Student: The target is a nucleotidyltransferase domain-containing protein, or possibly one domain of it, from a Candidatus Bathyarchaeota archaeon.

Its sequence is: MELREKLGLESVIIFGSYAKGNYTTASDIDLLIVFNDEKSSEDEVYKGLMKDIQLPRVELHLIPKKDLKAYKESRWIKVVEKEGIKIL

The starting 94-residue minibinder is: SERERRRRAALARFLGALPEIVAEARRMQDPQVAFYEASKEAARESGLPPFATTAVRYHLRSRGYLVRDPDGRPELRATPEEMFDDLLEVVLAQ

Where do they meet?

Tutor: All structures and binding effects here are predictions from modelled interfaces, not measurements. Binder helix 2 faces a target helix bearing E42, D43, Y46 and K47. Binder helix 3 lies across the target's aromatic F15, H61, Y71 and W76, and reaches its acidic D28, D30 and E59.

Student: What happens in a variant with V33→R in helix 2 and F51→G in helix 3?

Tutor: Predicted binding is stronger, so this becomes the baseline. V33 rested against target Y46. Arginine keeps that contact and adds a salt bridge to target D43, although it also lies against the positive K47. Glycine gives up most of F51's contact with target Y71 and S74. Elsewhere, binder Y36 gains a hydrogen bond to the target's L62 backbone, while binder E37 and K40 lose salt bridges. Neither replacement can be credited alone.

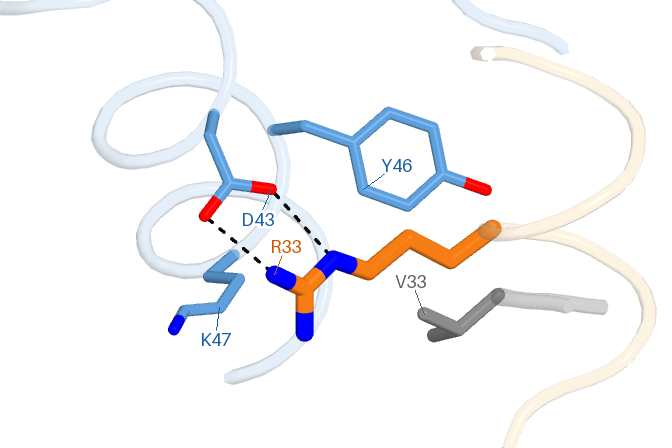
V33→R beside target D43, Y46 and K47, with the old side chain gray, the new one orange and target residues blue. In every panel, a dashed line is a polar contact in that particular model; some don't hold up in repeat predictions, and the text doesn't count them.

Student: How about R33→W with Q94→V at the binder's C-terminus?

Tutor: Predicted binding is about the same, and the baseline stays. Tryptophan loses the salt bridge but covers target D43, Y46 and K47. Valine still touches target W76, without glutamine's hydrogen bonds to S74 and the W76 backbone. Broader nonpolar contact may offset the lost polar bonds.

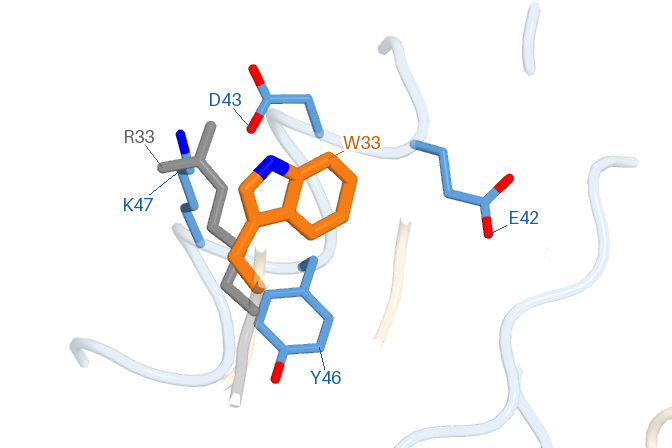
R33→W with target E42, D43, Y46 and K47.

Student: And Y36→H in helix 2 with T54→P in helix 3?

Tutor: That variant underperforms in silico. Y36 hydrogen-bonds to target E42 and the L62 backbone, whereas the shorter histidine only touches Y46. T54 nestles against target H61, W76 and I77; proline keeps just W76, adds Y71, and may strain the helix. Either replacement could be responsible.

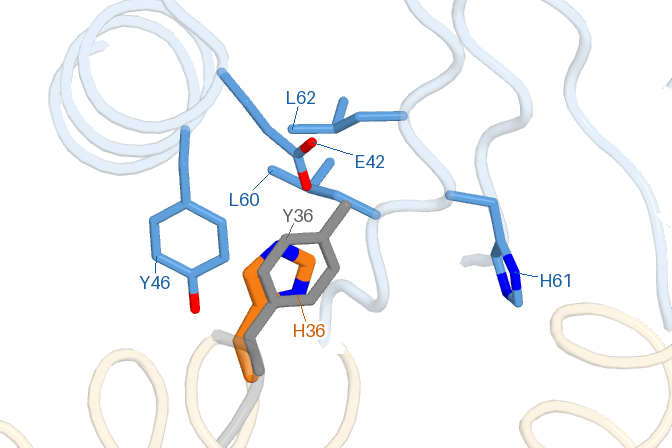
Y36→H with target E42, Y46, L60, H61 and L62.

Student: What does R57→G do in helix 3?

Tutor: It is computed to be roughly neutral and is not carried forward. Binder R57's hydrogen bond to the target's L60 backbone disappears, and glycine makes no lasting contact. Binder R61 gains a hydrogen bond to target H61, which may compensate.

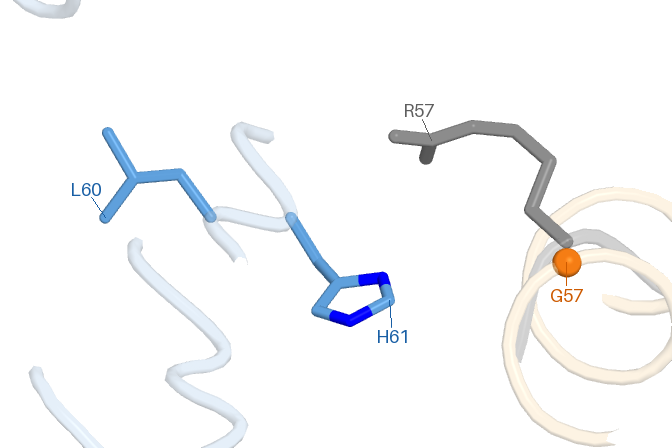
R57→G near target L60 and H61.

Student: Suppose helix 3 takes T54→W and R61→Y.

Tutor: Predicted binding is far weaker. The variant has no reliably modelled placement, so its contacts cannot be read. Tryptophan may be too bulky for threonine's niche, and tyrosine cannot form R61's salt bridges to target D28 and E59, but both explanations are inferences.

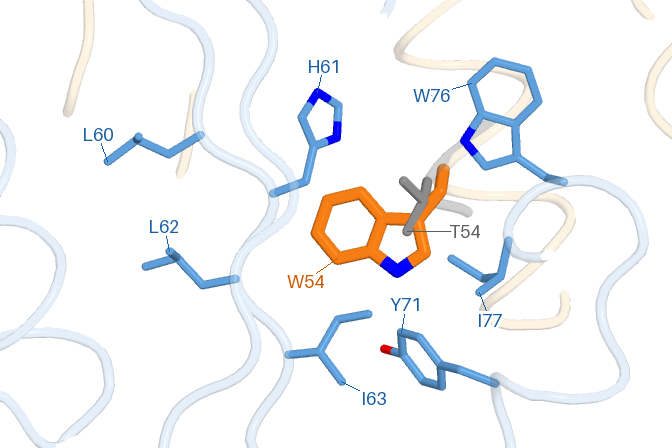
T54→W with target L60, H61, L62, I63, Y71, W76 and I77.

Student: What about Y36→L with H59→Y in helix 3?

Tutor: The pair is computed to be unfavorable. Leucine, like histidine, keeps target Y46 but loses E42 and L62. Binder position 59 touches target W76 with either side chain. That points toward the loss of Y36's reach and hydroxyl group, without isolating it.

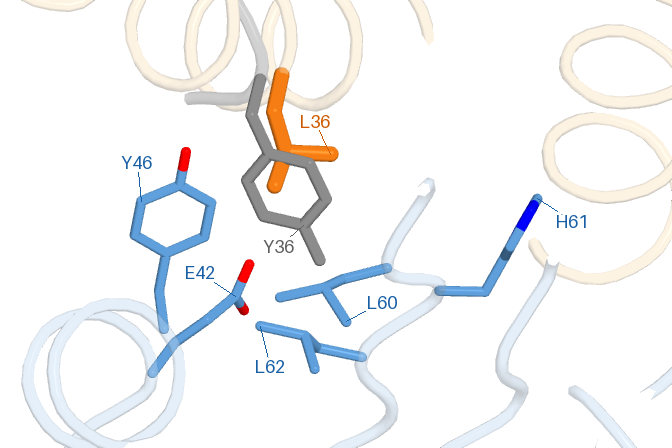
Y36→L with target E42, Y46, L60, H61 and L62.

Student: And Q32→R alone, in helix 2?

Tutor: It outperforms the baseline in silico and takes its place. In the previous baseline, glutamine only grazes target Y46. The longer, positive arginine forms a salt bridge with target E59 and a hydrogen bond to the P56 backbone. These apparently outweigh the hydrogen bond that binder R68 loses to the target's V58 backbone.

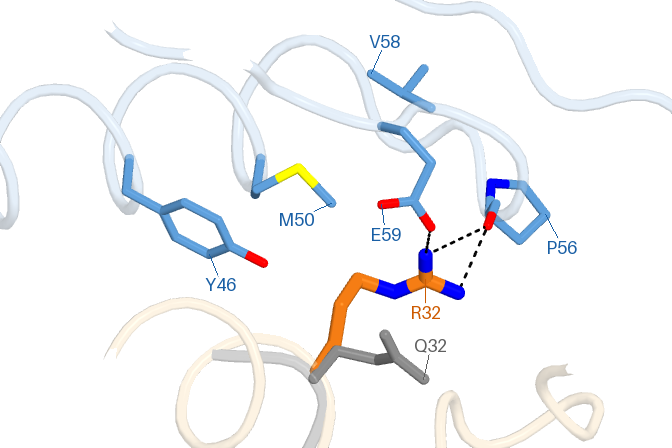
Q32→R with target Y46, M50, P56, V58 and E59.

Student: How does T54→L fare by itself?

Tutor: Predicted binding is weaker. Leucine touches target I63, Y71 and W76, but gives up H61 and I77, and binder H59 loses its contact with W76. Threonine's compact shape seems to matter more here than added hydrophobic surface.

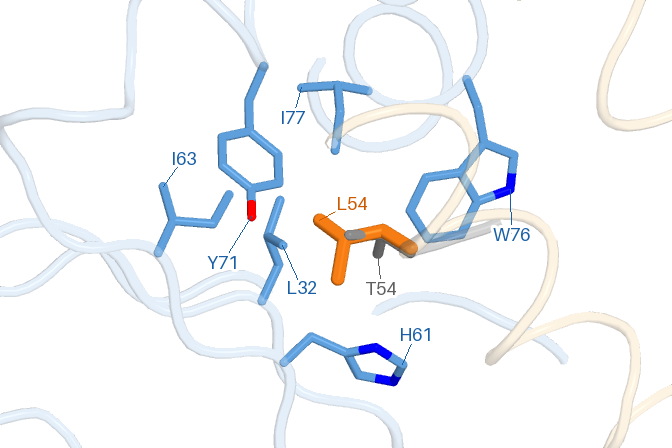
T54→L with target L32, H61, I63, Y71, W76 and I77.

Student: What about P50→I in helix 3?

Tutor: This replacement is computed to be unfavorable. Proline sits against target A70 and Y71. Isoleucine retains Y71 and trades A70 for D67. A nonpolar group beside that carboxylate may be a poor match, though the contacts do not settle the cause.

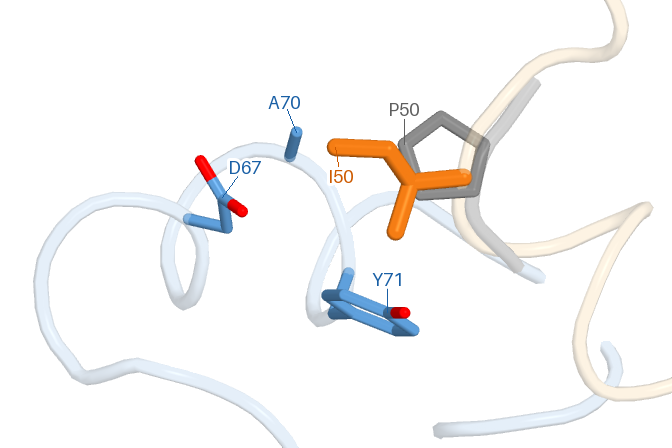
P50→I with target D67, A70 and Y71.

Student: Now take E37→R in helix 2 with R61→F.

Tutor: Together they are computed to be favorable and enter the baseline. Binder E37 sat near target D43, negative against negative, and arginine turns that into a salt bridge. Phenylalanine gives up R61's salt bridges to target D28, D30 and E59, merely resting against E59. Binder R32 also gains a backbone hydrogen bond to target Y46. The charge reversal is a plausible source of the gain, but it is not isolated.

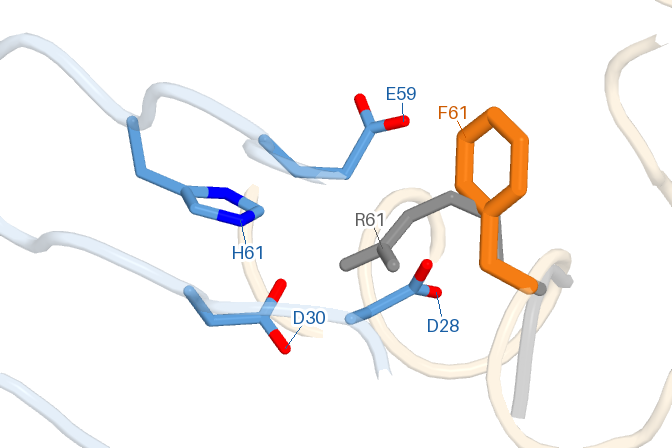
R61→F with target D28, D30, E59 and H61.

Student: What if R37→E is combined with T54→P?

Tutor: The variant underperforms in silico by a wide margin. Glutamate replaces the salt bridge to target D43 with like charges again. Proline once more exchanges target H61 and I77 for Y71, and binder H59 comes away from W76. Both replacements probably contribute.

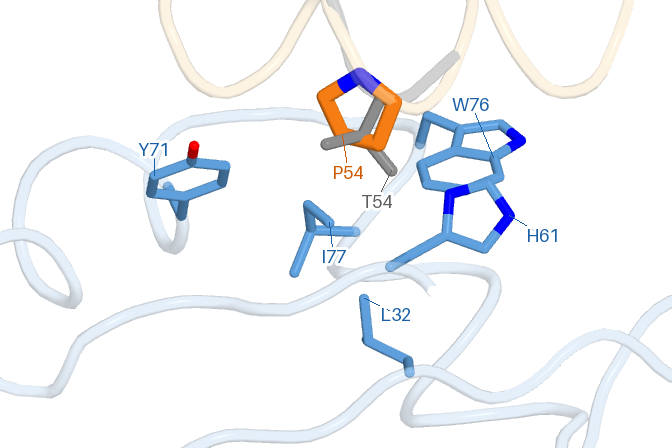
T54→P with target L32, H61, Y71, W76 and I77.

Student: And R33→E alone?

Tutor: Predicted binding is weaker. Glutamate gains a salt bridge to target K47, but puts negative charge beside D43, where arginine had paired. Binder R37 also loses its close fit against D43 and lies near K47. Since neutral tryptophan was tolerated in an earlier pair, the acid may matter more than the missing arginine.

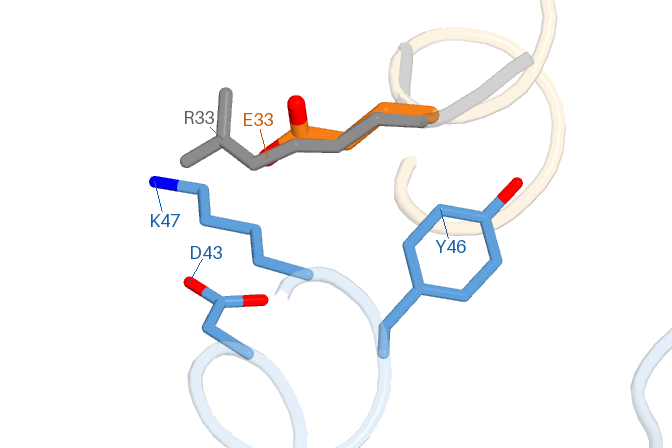
R33→E with target D43, Y46 and K47.

Student: What comes of P50→K with A93→E in helix 4?

Tutor: The variant performs about equally in silico, so the baseline stands. Lysine keeps target Y71 and forms a salt bridge with D67, perhaps suiting that neighbor better than isoleucine does. Binder position 93 only brushes target R75, whether alanine or glutamate. The extra salt bridge brings no evident net gain.

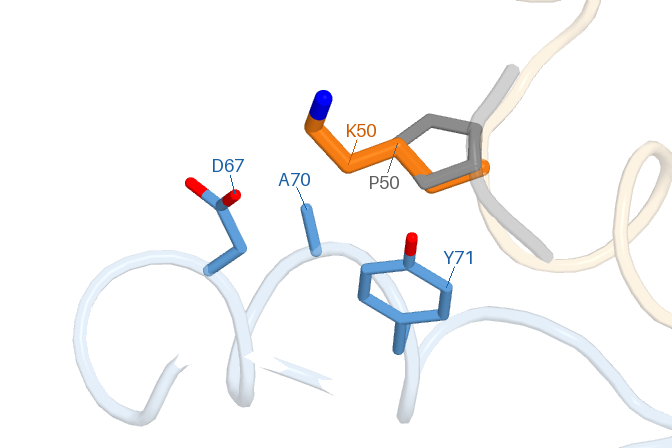
P50→K with target D67, A70 and Y71.

Student: How about R32→Y with Y58→F in helix 3?

Tutor: Predicted binding is much weaker. Tyrosine 32 hydrogen-bonds to target E59, but loses arginine's salt bridge and its hydrogen bonds to Y46 and the P56 and V58 backbones. Binder R37's bridge to target D43 goes too. Phenylalanine 58 keeps the same target neighbors, F15, G16, D30 and W76. The contacts implicate position 32, though the missing hydroxyl at 58 could also matter.

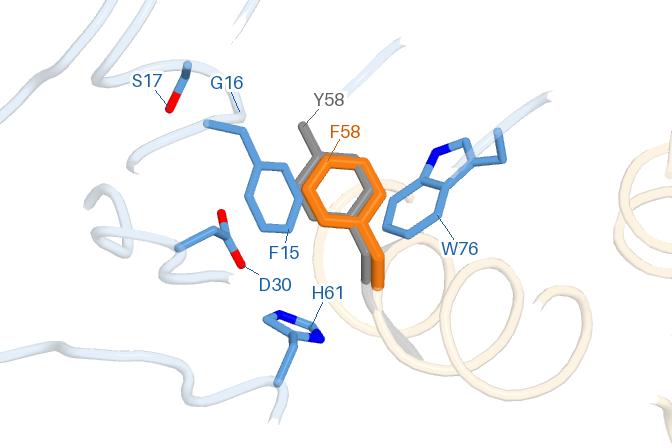
Y58→F with target F15, G16, S17, D30, H61 and W76.

Student: And T54→H with F61→R?

Tutor: This combination is computed to be unfavorable. Histidine hydrogen-bonds to target H61 and Y71 but loses I77, and arginine recovers the salt bridges to D28, D30 and E59. Meanwhile, binder R32 loses its bridge to target E59, and binder H59 loses W76. The new polar bonds may come at the expense of existing contacts.

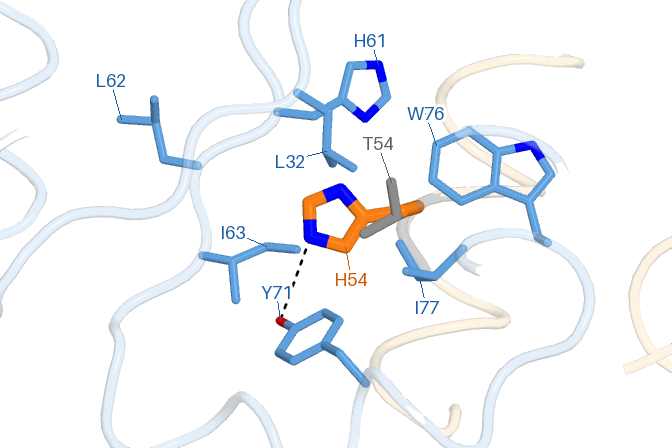
T54→H with target L32, H61, L62, I63, Y71, W76 and I77.

Student: What about R32→D with Y36→L?

Tutor: It underperforms heavily in silico. Short, negative aspartate loses the links to target P56, V58 and E59 and hardly reaches Y46. Leucine again loses target E42 and L62. Two sets of helix 2 hydrogen bonds vanish together, which probably explains the size of the drop.

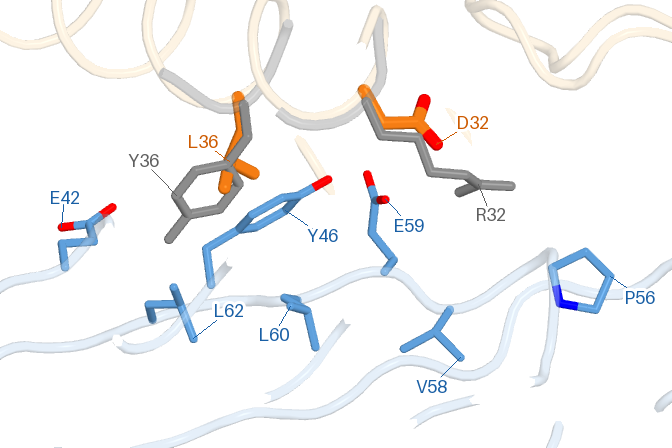
Y36→L and R32→D with target E42, Y46, P56, V58, E59, L60 and L62.

Student: Which design comes out best overall?

Tutor: The baseline carrying Q32→R, V33→R, E37→R, F51→G and R61→F. Its predicted binding is far stronger than the starting design's, and its interface is modelled with confidence.

Its sequence is: SERERRRRAALARFLGALPEIVAEARRMQDPRRAFYRASKEAARESGLPPGATTAVRYHLFSRGYLVRDPDGRPELRATPEEMFDDLLEVVLAQ

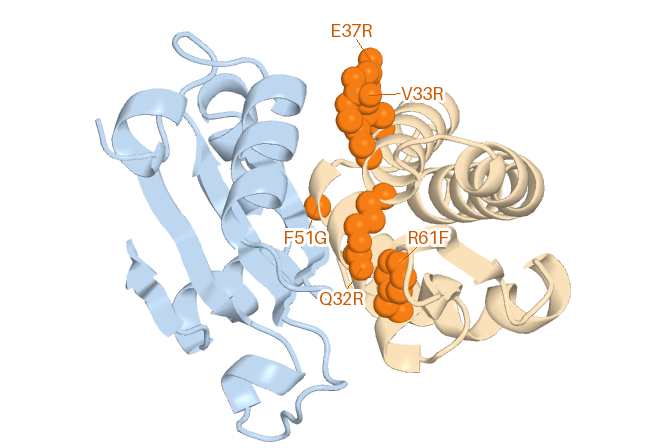
The whole final complex, with the target pale blue, the binder pale orange and side chains that differ from the start as orange spheres.

Student: So what does this target want from a binder?

Tutor: On binder helix 2, the predictions favor long, positive side chains: R32 reaching target E59 and the nearby backbone, and R33 and R37 beside target D43. Between them, binder Y36 bridges target E42 and L62. The evidence is most direct at 32 and 33, where single replacements isolate the effect.

On helix 3, they favor compact T54 against target H61, W76 and I77, with aromatic Y58 alongside and proline or perhaps lysine at 50. The binder's original F51, R57 and R61 appear dispensable.

They argue against acids at binder positions 32, 33 and 37, shorter side chains at 36, isoleucine at 50, and proline or larger residues at 54. An added salt bridge is no guarantee of stronger predicted binding, especially when neighboring contacts are lost.